Designing a nanobody against a Pseudovibrio DUF3168 protein

The target is a DUF3168 domain-containing protein from an unclassified Pseudovibrio, possibly one domain of it: MTGYAVDLQRRLFNALIDAGSAAKSVIDHPSSDVKDDQYPFIVIGEWQTIPNDVTGAHGSYEYVDVHIWSRAHGQSETKEIIAKIYGNLHDADFAVEGLSSCFSFIESTRVMSDPDGNTRHGVITVKFHCRKA

The starting nanobody, numbered sequentially along its chain, is: QVQLQESGGGLVQPGGSLRLSCAASGSLSRFTDVGWYRQAPGKQRELVAAIIPGGVTIYADSVKGRFTISRDNAKNTVYLQMNSLKPEDTAVYYCTAFDLSVEKYYWGQGTQVTVSS

Predicted starting complex, target first:
């Protein structure tokens, strides 16, 4: 799966930039200091690969949690960002070089508050069904 | 049940340093978020520092540049290095870890940090 993992992450990053335009930034690498003016922001979380080969074709399910952090009062900003991501990624053709097919689905969405009550944490679980060329 | 145990608190003069440690009873790698909160007498508990998914760190404005959070998964330990301590840093410091799969925060018992001027 490493042969297209970088391309898949890059494609997801660009899709989140486009779909998450209400967010100030998308982070896909370690960052040591998130500034106040970066809220709301999106973080691409950890990936999980589950092989799904069929006779004559190699494939996988790729799962990733996408995290949204918001300091707006209430849940509306977080839910709006989720809705835009959902509209772009649910049941969508997610073309990636080197794959014969790749489709994205939203597996689940959640919104929680941090213990201090000042920050909302949205989580979107994205599933990609990938077939190799 | 996961248990978190803080250590390293104490009395220190302004400008001094302390290193807090938080030992987890289980594998630290199961948690998406780990961090430190603090609560001073008569005040609300506040976030101090956290490591969230993607290796991203968050710091309260009041501690940026002075405090550093880190984690050692091999030792199942979270650290908070506190430098240039000020009297306003006086609080009980709590270690926390978040398990996304059950949407639950786990908390330590807290360790007292006192910065005496």
């Amino acid at each position: 799966m490493t042969g297209y993992a970088v391309d898949l992450q890059r494609r997801l990053f660009n899709a989140l930039i486009d779909a998450g335009s209400a967010a100030k930034s998308v982070i896909d690498h370690p960052s040591s200091d998130v500034k106040d003016d970066q809220y709301p922001f999106i973080v691409i979380g950890e990936w999980q690969t589950i092989p799904n080969d069929v006779t004559g074709a190699h494939g996988s399910y790729e799962y990733v949690d996408v995290h949204i952090w918001s300091r707006a009062h209430g849940q509306s900003e977080t839910k709006e960002i989720i809705a835009k991501i959902y509209g772009n990624l649910h049941d969508a053709d997610f073309a990636v070089e080197g794959l014969s097919s790749c489709f994205s689905f939203i597996e689940s969405t959640r919104v929680m508050s941090d213990p201090d009550g000042n920050t909302r944490h949205g989580v979107i679980t994205v599933k990609f069904h990938c077939r190799k060329a | 049940q996961v248990q978190l145990q803080e250590s390293g608190g104490g009395l220190v003069q302004p400008g001094g340093s302390l290193r807090l440690s938080c030992a987890a009873s289980g594998s630290l790698s199961r948690f998406t978020d780990v961090g430190w909160y603090r609560q001073a007498p008569g005040k609300q508990r506040e976030l101090v520092a956290a490591i969230i998914p993607g290796g991203v760190t968050i710091y309260a404005d009041s501690v940026k540049g002075r405090f550093t959070i880190s984690r050692d998964n091999a030792k199942n330990t979270v650290y908070l290095q506190m430098n240039s301590l000020k009297p306003e840093d006086t609080a009980v410091y709590y270690c926390t870890a978040f398990d996304l799969s059950v949407e639950k925060y786990y908390w330590g018992q807290g360790t007292q940090v006192t910065v005496s001027s």

All structures and outcomes here are computed predictions, and none has been measured in the laboratory.

The first candidate is I58K, in the binder's CDR2, where isoleucine only grazes target Y39 and F41. For I58K, the predicted binding verdict is favorable. The lysine forms a salt bridge with target D114, probably a better use of the position than a marginal nonpolar contact. This becomes the running best.

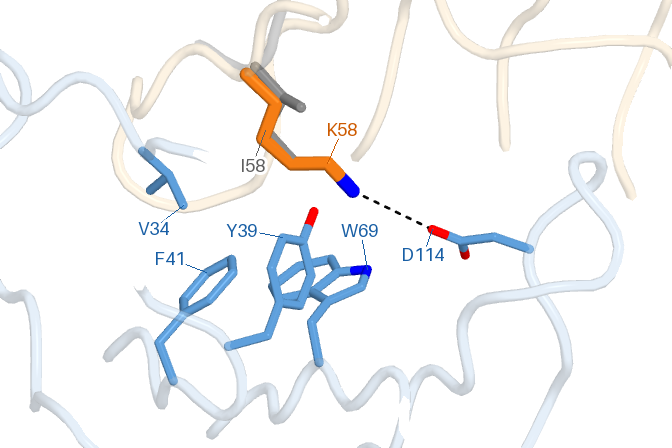
I58K near target Y39, F41 and D114, with the old side chain gray, the new one orange and target residues blue. Throughout, dashed lines are the polar contacts of just the one model drawn; the text counts only contacts that most of the models share.

Next comes G55Y+F98L. In CDR2, G55 brushes target P30, while F98 in CDR3 rests on target M112. The variant is predicted to bind about as well. The tyrosine lies against P30 and the leucine keeps the M112 contact, so both residues have much the same partners as before. Neither mutation is kept.

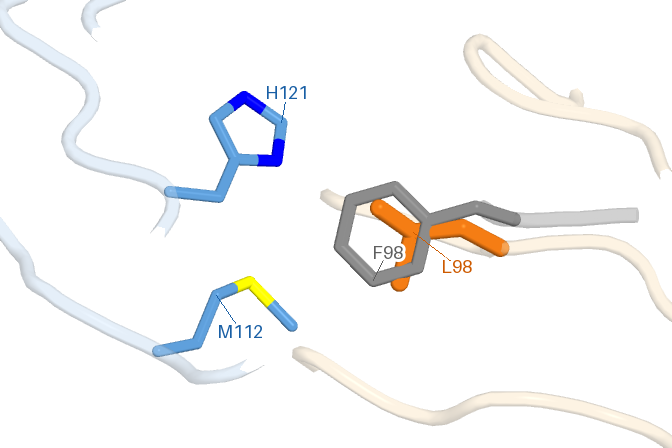
F98L beside target M112 and H121.

E103Y replaces a CDR3 glutamate that forms a salt bridge with target R110 and touches M112. Swapping in E103Y is expected to leave a weaker binder. The ring contacts target R110, M112 and V123, but the salt bridge disappears and binder L100 loses touch with R110. The added packing apparently cannot replace the charge pair, and E103 stays.

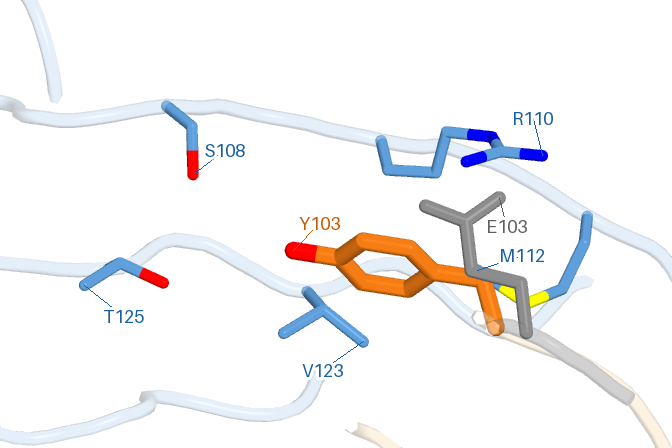
E103Y among target R110, M112 and V123.

In D33N+F98L, the binder's CDR1 aspartate starts close to the like charge of target D114, and F98 starts against target M112. Predicted affinity for the target improves. The neutral asparagine lightly touches target W69, D114 and H121, and the leucine still meets M112. Relief of repulsion is a plausible cause, although neither mutation is tried alone. Both enter the running best.

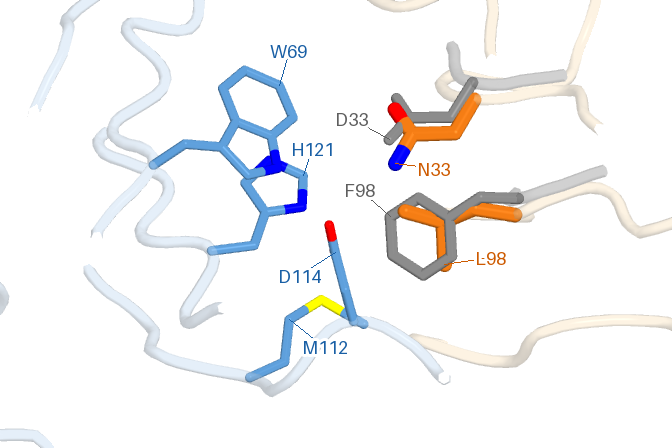
D33N+F98L near target W69, M112, D114 and H121.

K58E reverses the charge of a lysine that lies against target V34 and pairs with D114. Here the computed verdict is unfavorable. The glutamate finds a hydrogen bond to target Y39 and a salt bridge with R71, but gives up D114. With target aspartates nearby, a positive charge seems to suit the site better, and K58 remains.

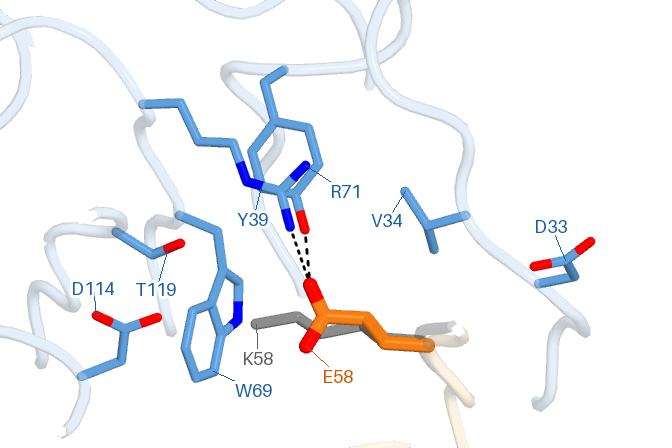
K58E near target V34, Y39, R71 and D114.

V56T+Y59Q alters CDR2, where V56 skims target I27, H29 and V34, and Y59 leans on target D33. This variant is predicted to bind far worse. It cannot be placed reliably on the target, so there are no new contacts to read. A more polar residue at 56 or the loss of the ring at 59 could be responsible, and both are dropped.

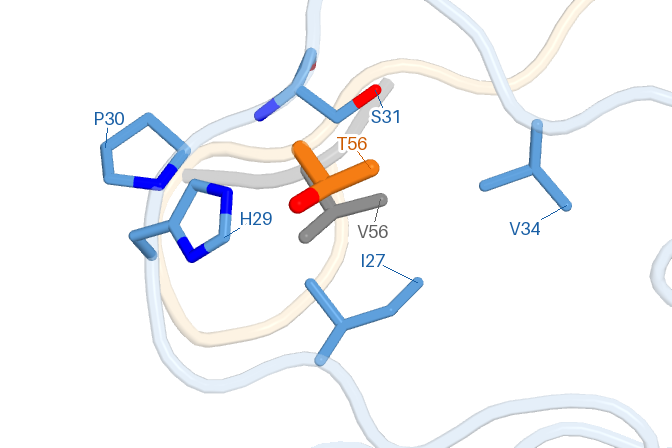
V56T laid onto the earlier design's pose, near target I27, H29 and V34.

V56D changes only that valine, with its light contacts to target I27, H29 and V34. The aspartate is expected to make a much weaker binder, and again no dependable complex emerges. A charge among largely nonpolar neighbors is costly to strip of water, which may explain why so lightly engaged a position matters. V56 stays.

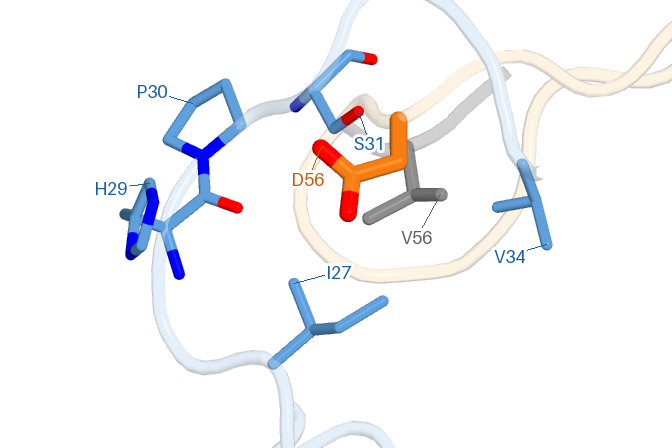
V56D laid onto the earlier design's pose, near target I27, H29 and V34.

P53A+G55Y also lies in CDR2. P53 sits against target H67 and W69, while G55 scarcely reaches target P30 and S31. Modelled affinity rises. A53 keeps the proline's partners and adds target V43. Y55 now hydrogen bonds to the backbone of target I27 and I44 and nestles against D28, H29, P30 and V43, a contact that binder V56 also picks up at V43. The same tyrosine engaged only P30 when proline was present, so alanine may let the loop seat the ring properly. Both mutations are carried forward.

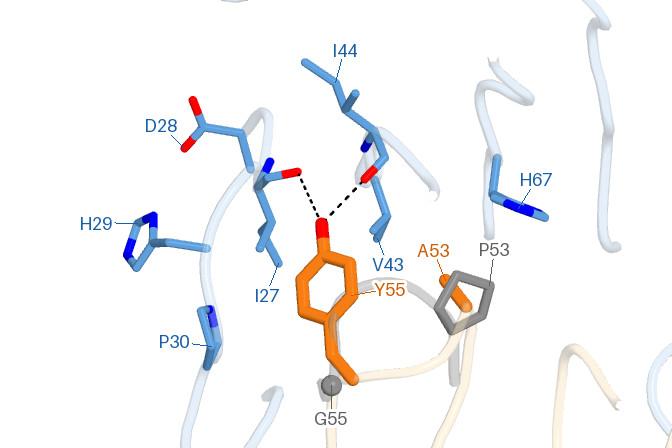
P53A+G55Y among target I27, D28, H29, P30, V43, I44 and H67.

I52V shortens a CDR2 side chain that contacts target F41 and W69. The predicted verdict on this candidate is neutral. Valine loses F41 but retains W69, which may be the contact that matters more. The running best is unchanged.

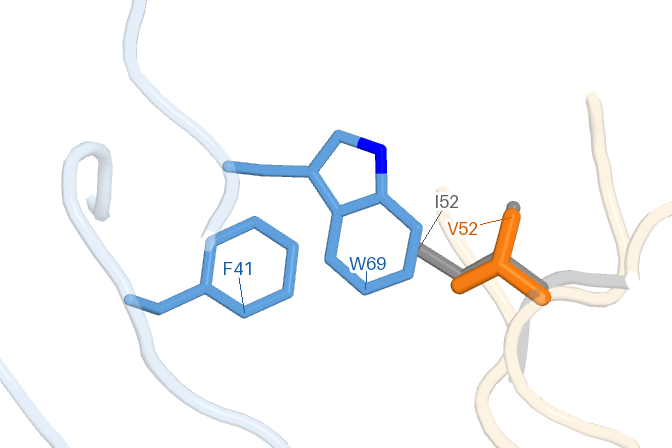
I52V beside target F41 and W69.

A53Q+L98N replaces the alanine lying against target V43, H67 and W69 and the leucine covering target M112. The variant is predicted to bind far worse, with no trustworthy binding arrangement. Glutamine may crowd a tight site, and asparagine is a poor partner for methionine, but their effects cannot be separated. Neither is adopted.

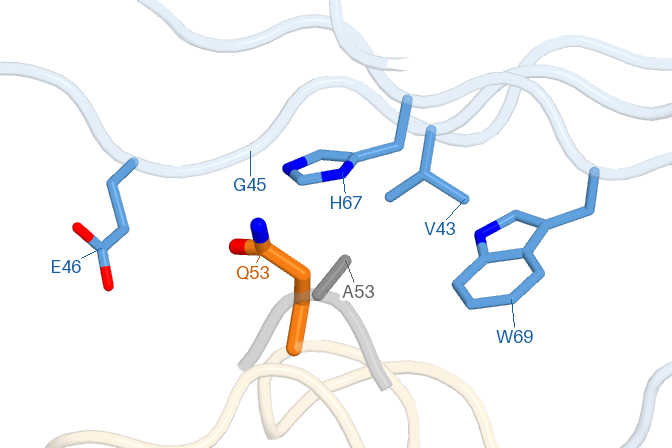
A53Q near target V43, H67 and W69.

I52W+V56I enlarges the residue touching target F41 and W69 and the one touching target V43. Swapping in this pair is expected to give an equally good binder. W52 adds target Y39 and I56 adds target I27. However, binder A53 loses V43, and binder K58 trades its bonds to target Y39 and D114 for a salt bridge with D36. Gains and losses seem to cancel, and the running best stands.

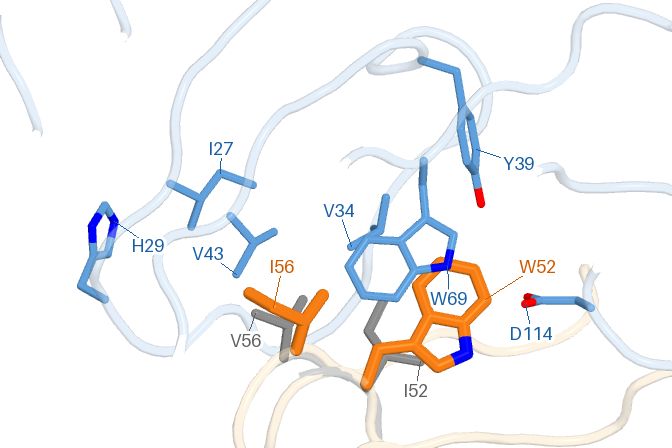
I52W+V56I among target I27, Y39, V43 and W69.

I52L moves the branch point of the side chain resting on target F41 and W69. Predicted affinity improves. Leucine keeps only W69, as valine did, so its own contacts do not explain the gain. A shift in the loop may contribute: binder T57 gains a hydrogen bond to target D33, and binder K58 leaves target Y39 and D114 for V34 and D36. L52 joins the running best.

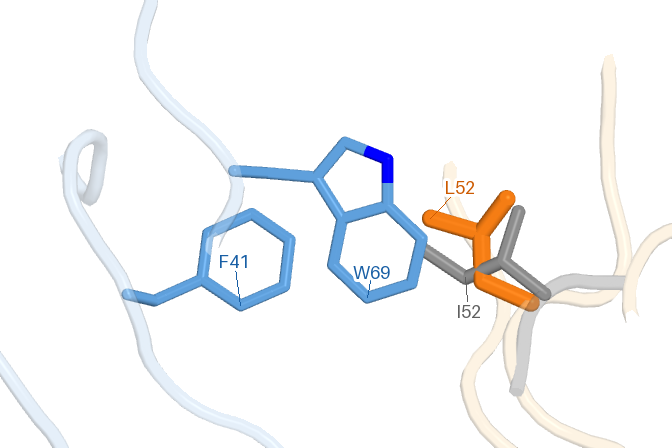
I52L beside target F41 and W69.

L98G+L100D changes the CDR3 leucines, with L98 on target M112 and L100 on target R110, M112 and V123. The computed verdict is strongly unfavorable. Glycine makes no lasting contact. The aspartate touches V123 and has a backbone hydrogen bond with R110, but sits near the like charge of target D65. Uncovering M112 and adding repulsion probably both hurt, and the leucines stay.

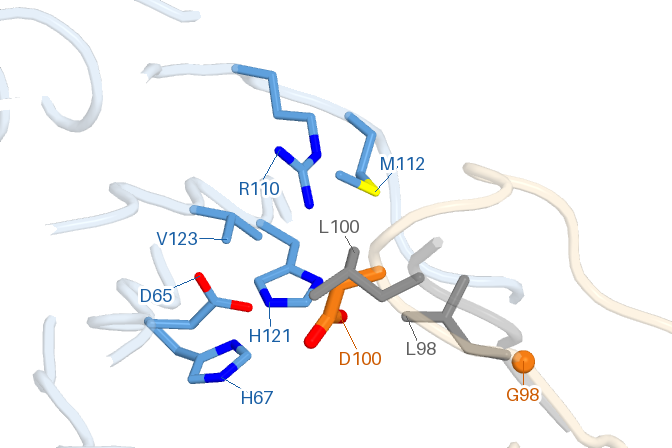
L98G+L100D near target D65, R110, M112 and V123.

N33D+Y55G restores starting residues. Binder N33 lightly touches target W69, D114 and H121, while Y55 bonds to the backbone of target I27 and I44 and contacts D28, H29, P30 and V43. This variant is predicted to bind far worse. The aspartate again faces D114, and glycine only brushes target P30 and S31. Renewed repulsion and the lost ring likely share the cost, so the reversion is discarded.

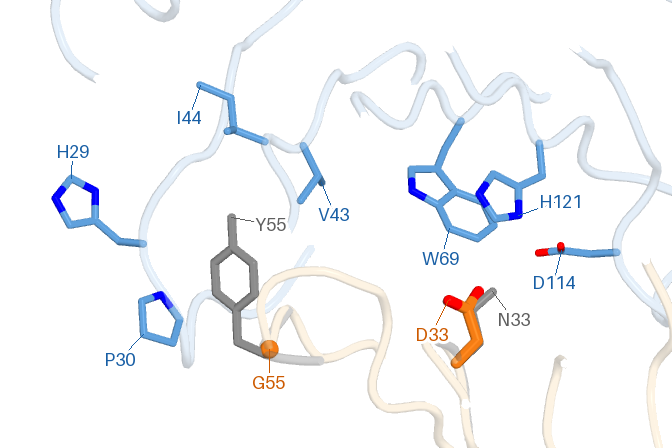
N33D+Y55G near target H29, P30, V43, I44 and D114.

L52N+L100A removes the leucine on target W69 and the one spanning target R110, M112 and V123. The exchange is expected to leave a much weaker binder, whose position on the target is uncertain. Nonpolar contact is presumably lost in both CDR2 and CDR3, though either loss could dominate. Neither mutation is kept.

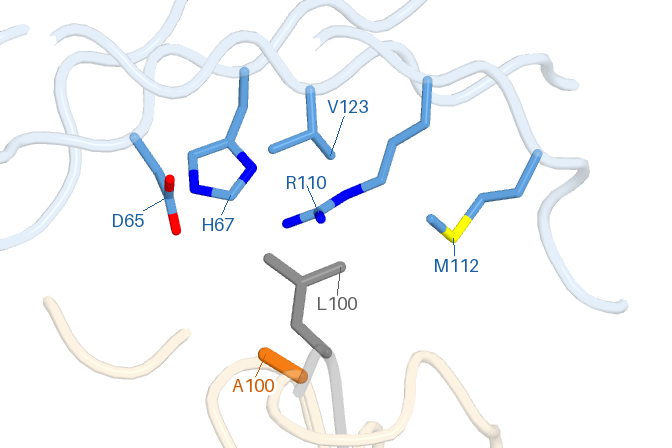
L100A laid onto the earlier design's pose, near target R110, M112 and V123.

L100Q alters only the leucine against target R110, M112 and V123. Modelled affinity falls. Glutamine keeps V123 and hydrogen bonds to target D65, but loses R110 and M112. The new bond seems a poor trade for leucine's packing, and L100 remains.

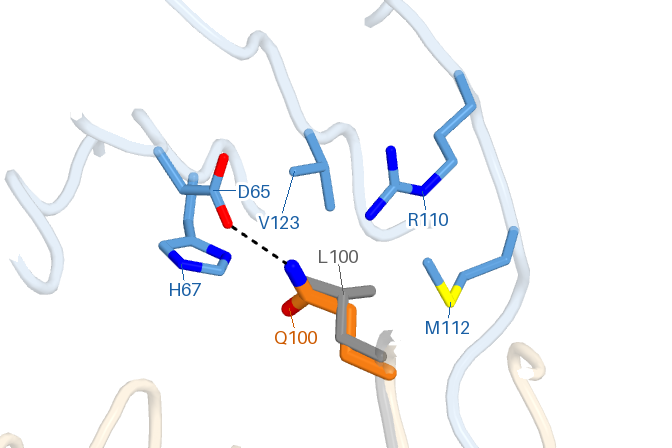
L100Q among target D65, R110, M112 and V123.

L52F+A53P changes the leucine on target W69 and the alanine on target V43 and H67. The predicted verdict is strongly unfavorable. F52 contacts target F41 and W69, and P53 contacts H67 and W69, but binder Y55 loses its hydrogen bond to target I27 and its contact with D28. This fits the idea that proline keeps the tyrosine from seating, although the phenylalanine may also contribute. The pair is set aside.

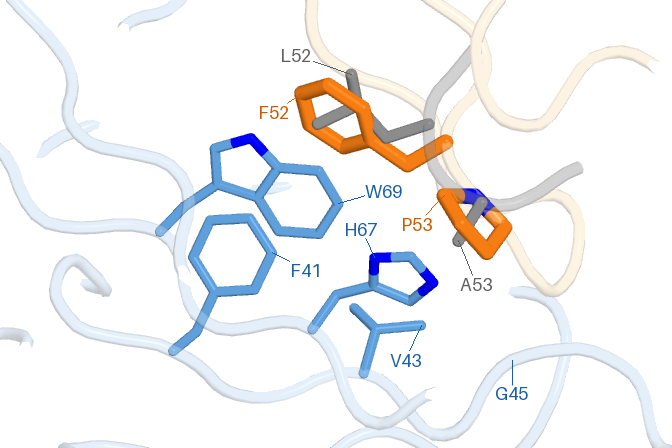
L52F+A53P among target F41, V43, H67 and W69.

The best design overall carries D33N+I52L+P53A+G55Y+I58K+F98L. It has a confidently modelled interface and is predicted to bind far better than the starting nanobody.

Its sequence is: QVQLQESGGGLVQPGGSLRLSCAASGSLSRFTNVGWYRQAPGKQRELVAAILAGYVTKYADSVKGRFTISRDNAKNTVYLQMNSLKPEDTAVYYCTALDLSVEKYYWGQGTQVTVSS

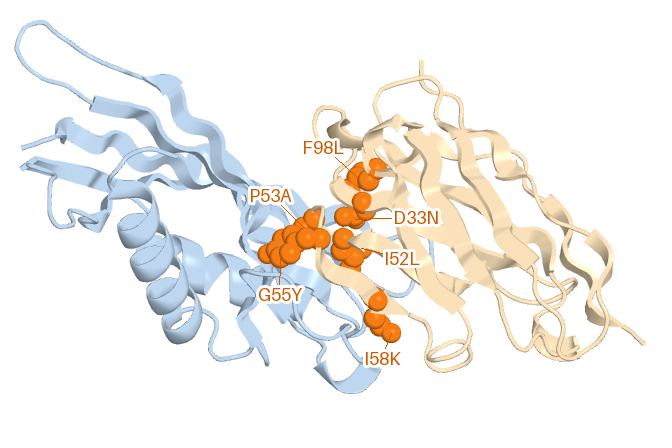
The final complex, with the target pale blue, the binder pale orange and the side chains that differ from the start as orange spheres.

The predictions favor a binder whose CDR2 fits closely against the target's strands and the loop around P30. Tyrosine at binder position 55, paired with alanine at 53, supplies both packing and hydrogen bonds to the target backbone. Position 56 suits a nonpolar side chain near target I27 and V43. Position 52 accepts several hydrophobic residues against target W69, with leucine faring best.

In CDR3, the predictions favor leucines at 98 and 100 over the target's M112 and V123 patch, and glutamate at 103 opposite target R110. Elsewhere they favor a neutral residue at binder position 33 and lysine at 58, which pairs with target D36 in the final model. Binder Y37, Y105 and W107 gather around target P115, but their importance is untested.

The predictions argue against acidic residues at binder positions 56 and 58, polar replacements for L100, and trading the E103 salt bridge for a ring. On the evidence of paired mutations only, they also discourage aspartate at 33, proline or glutamine at 53, glycine at 55, and small or polar residues at 98.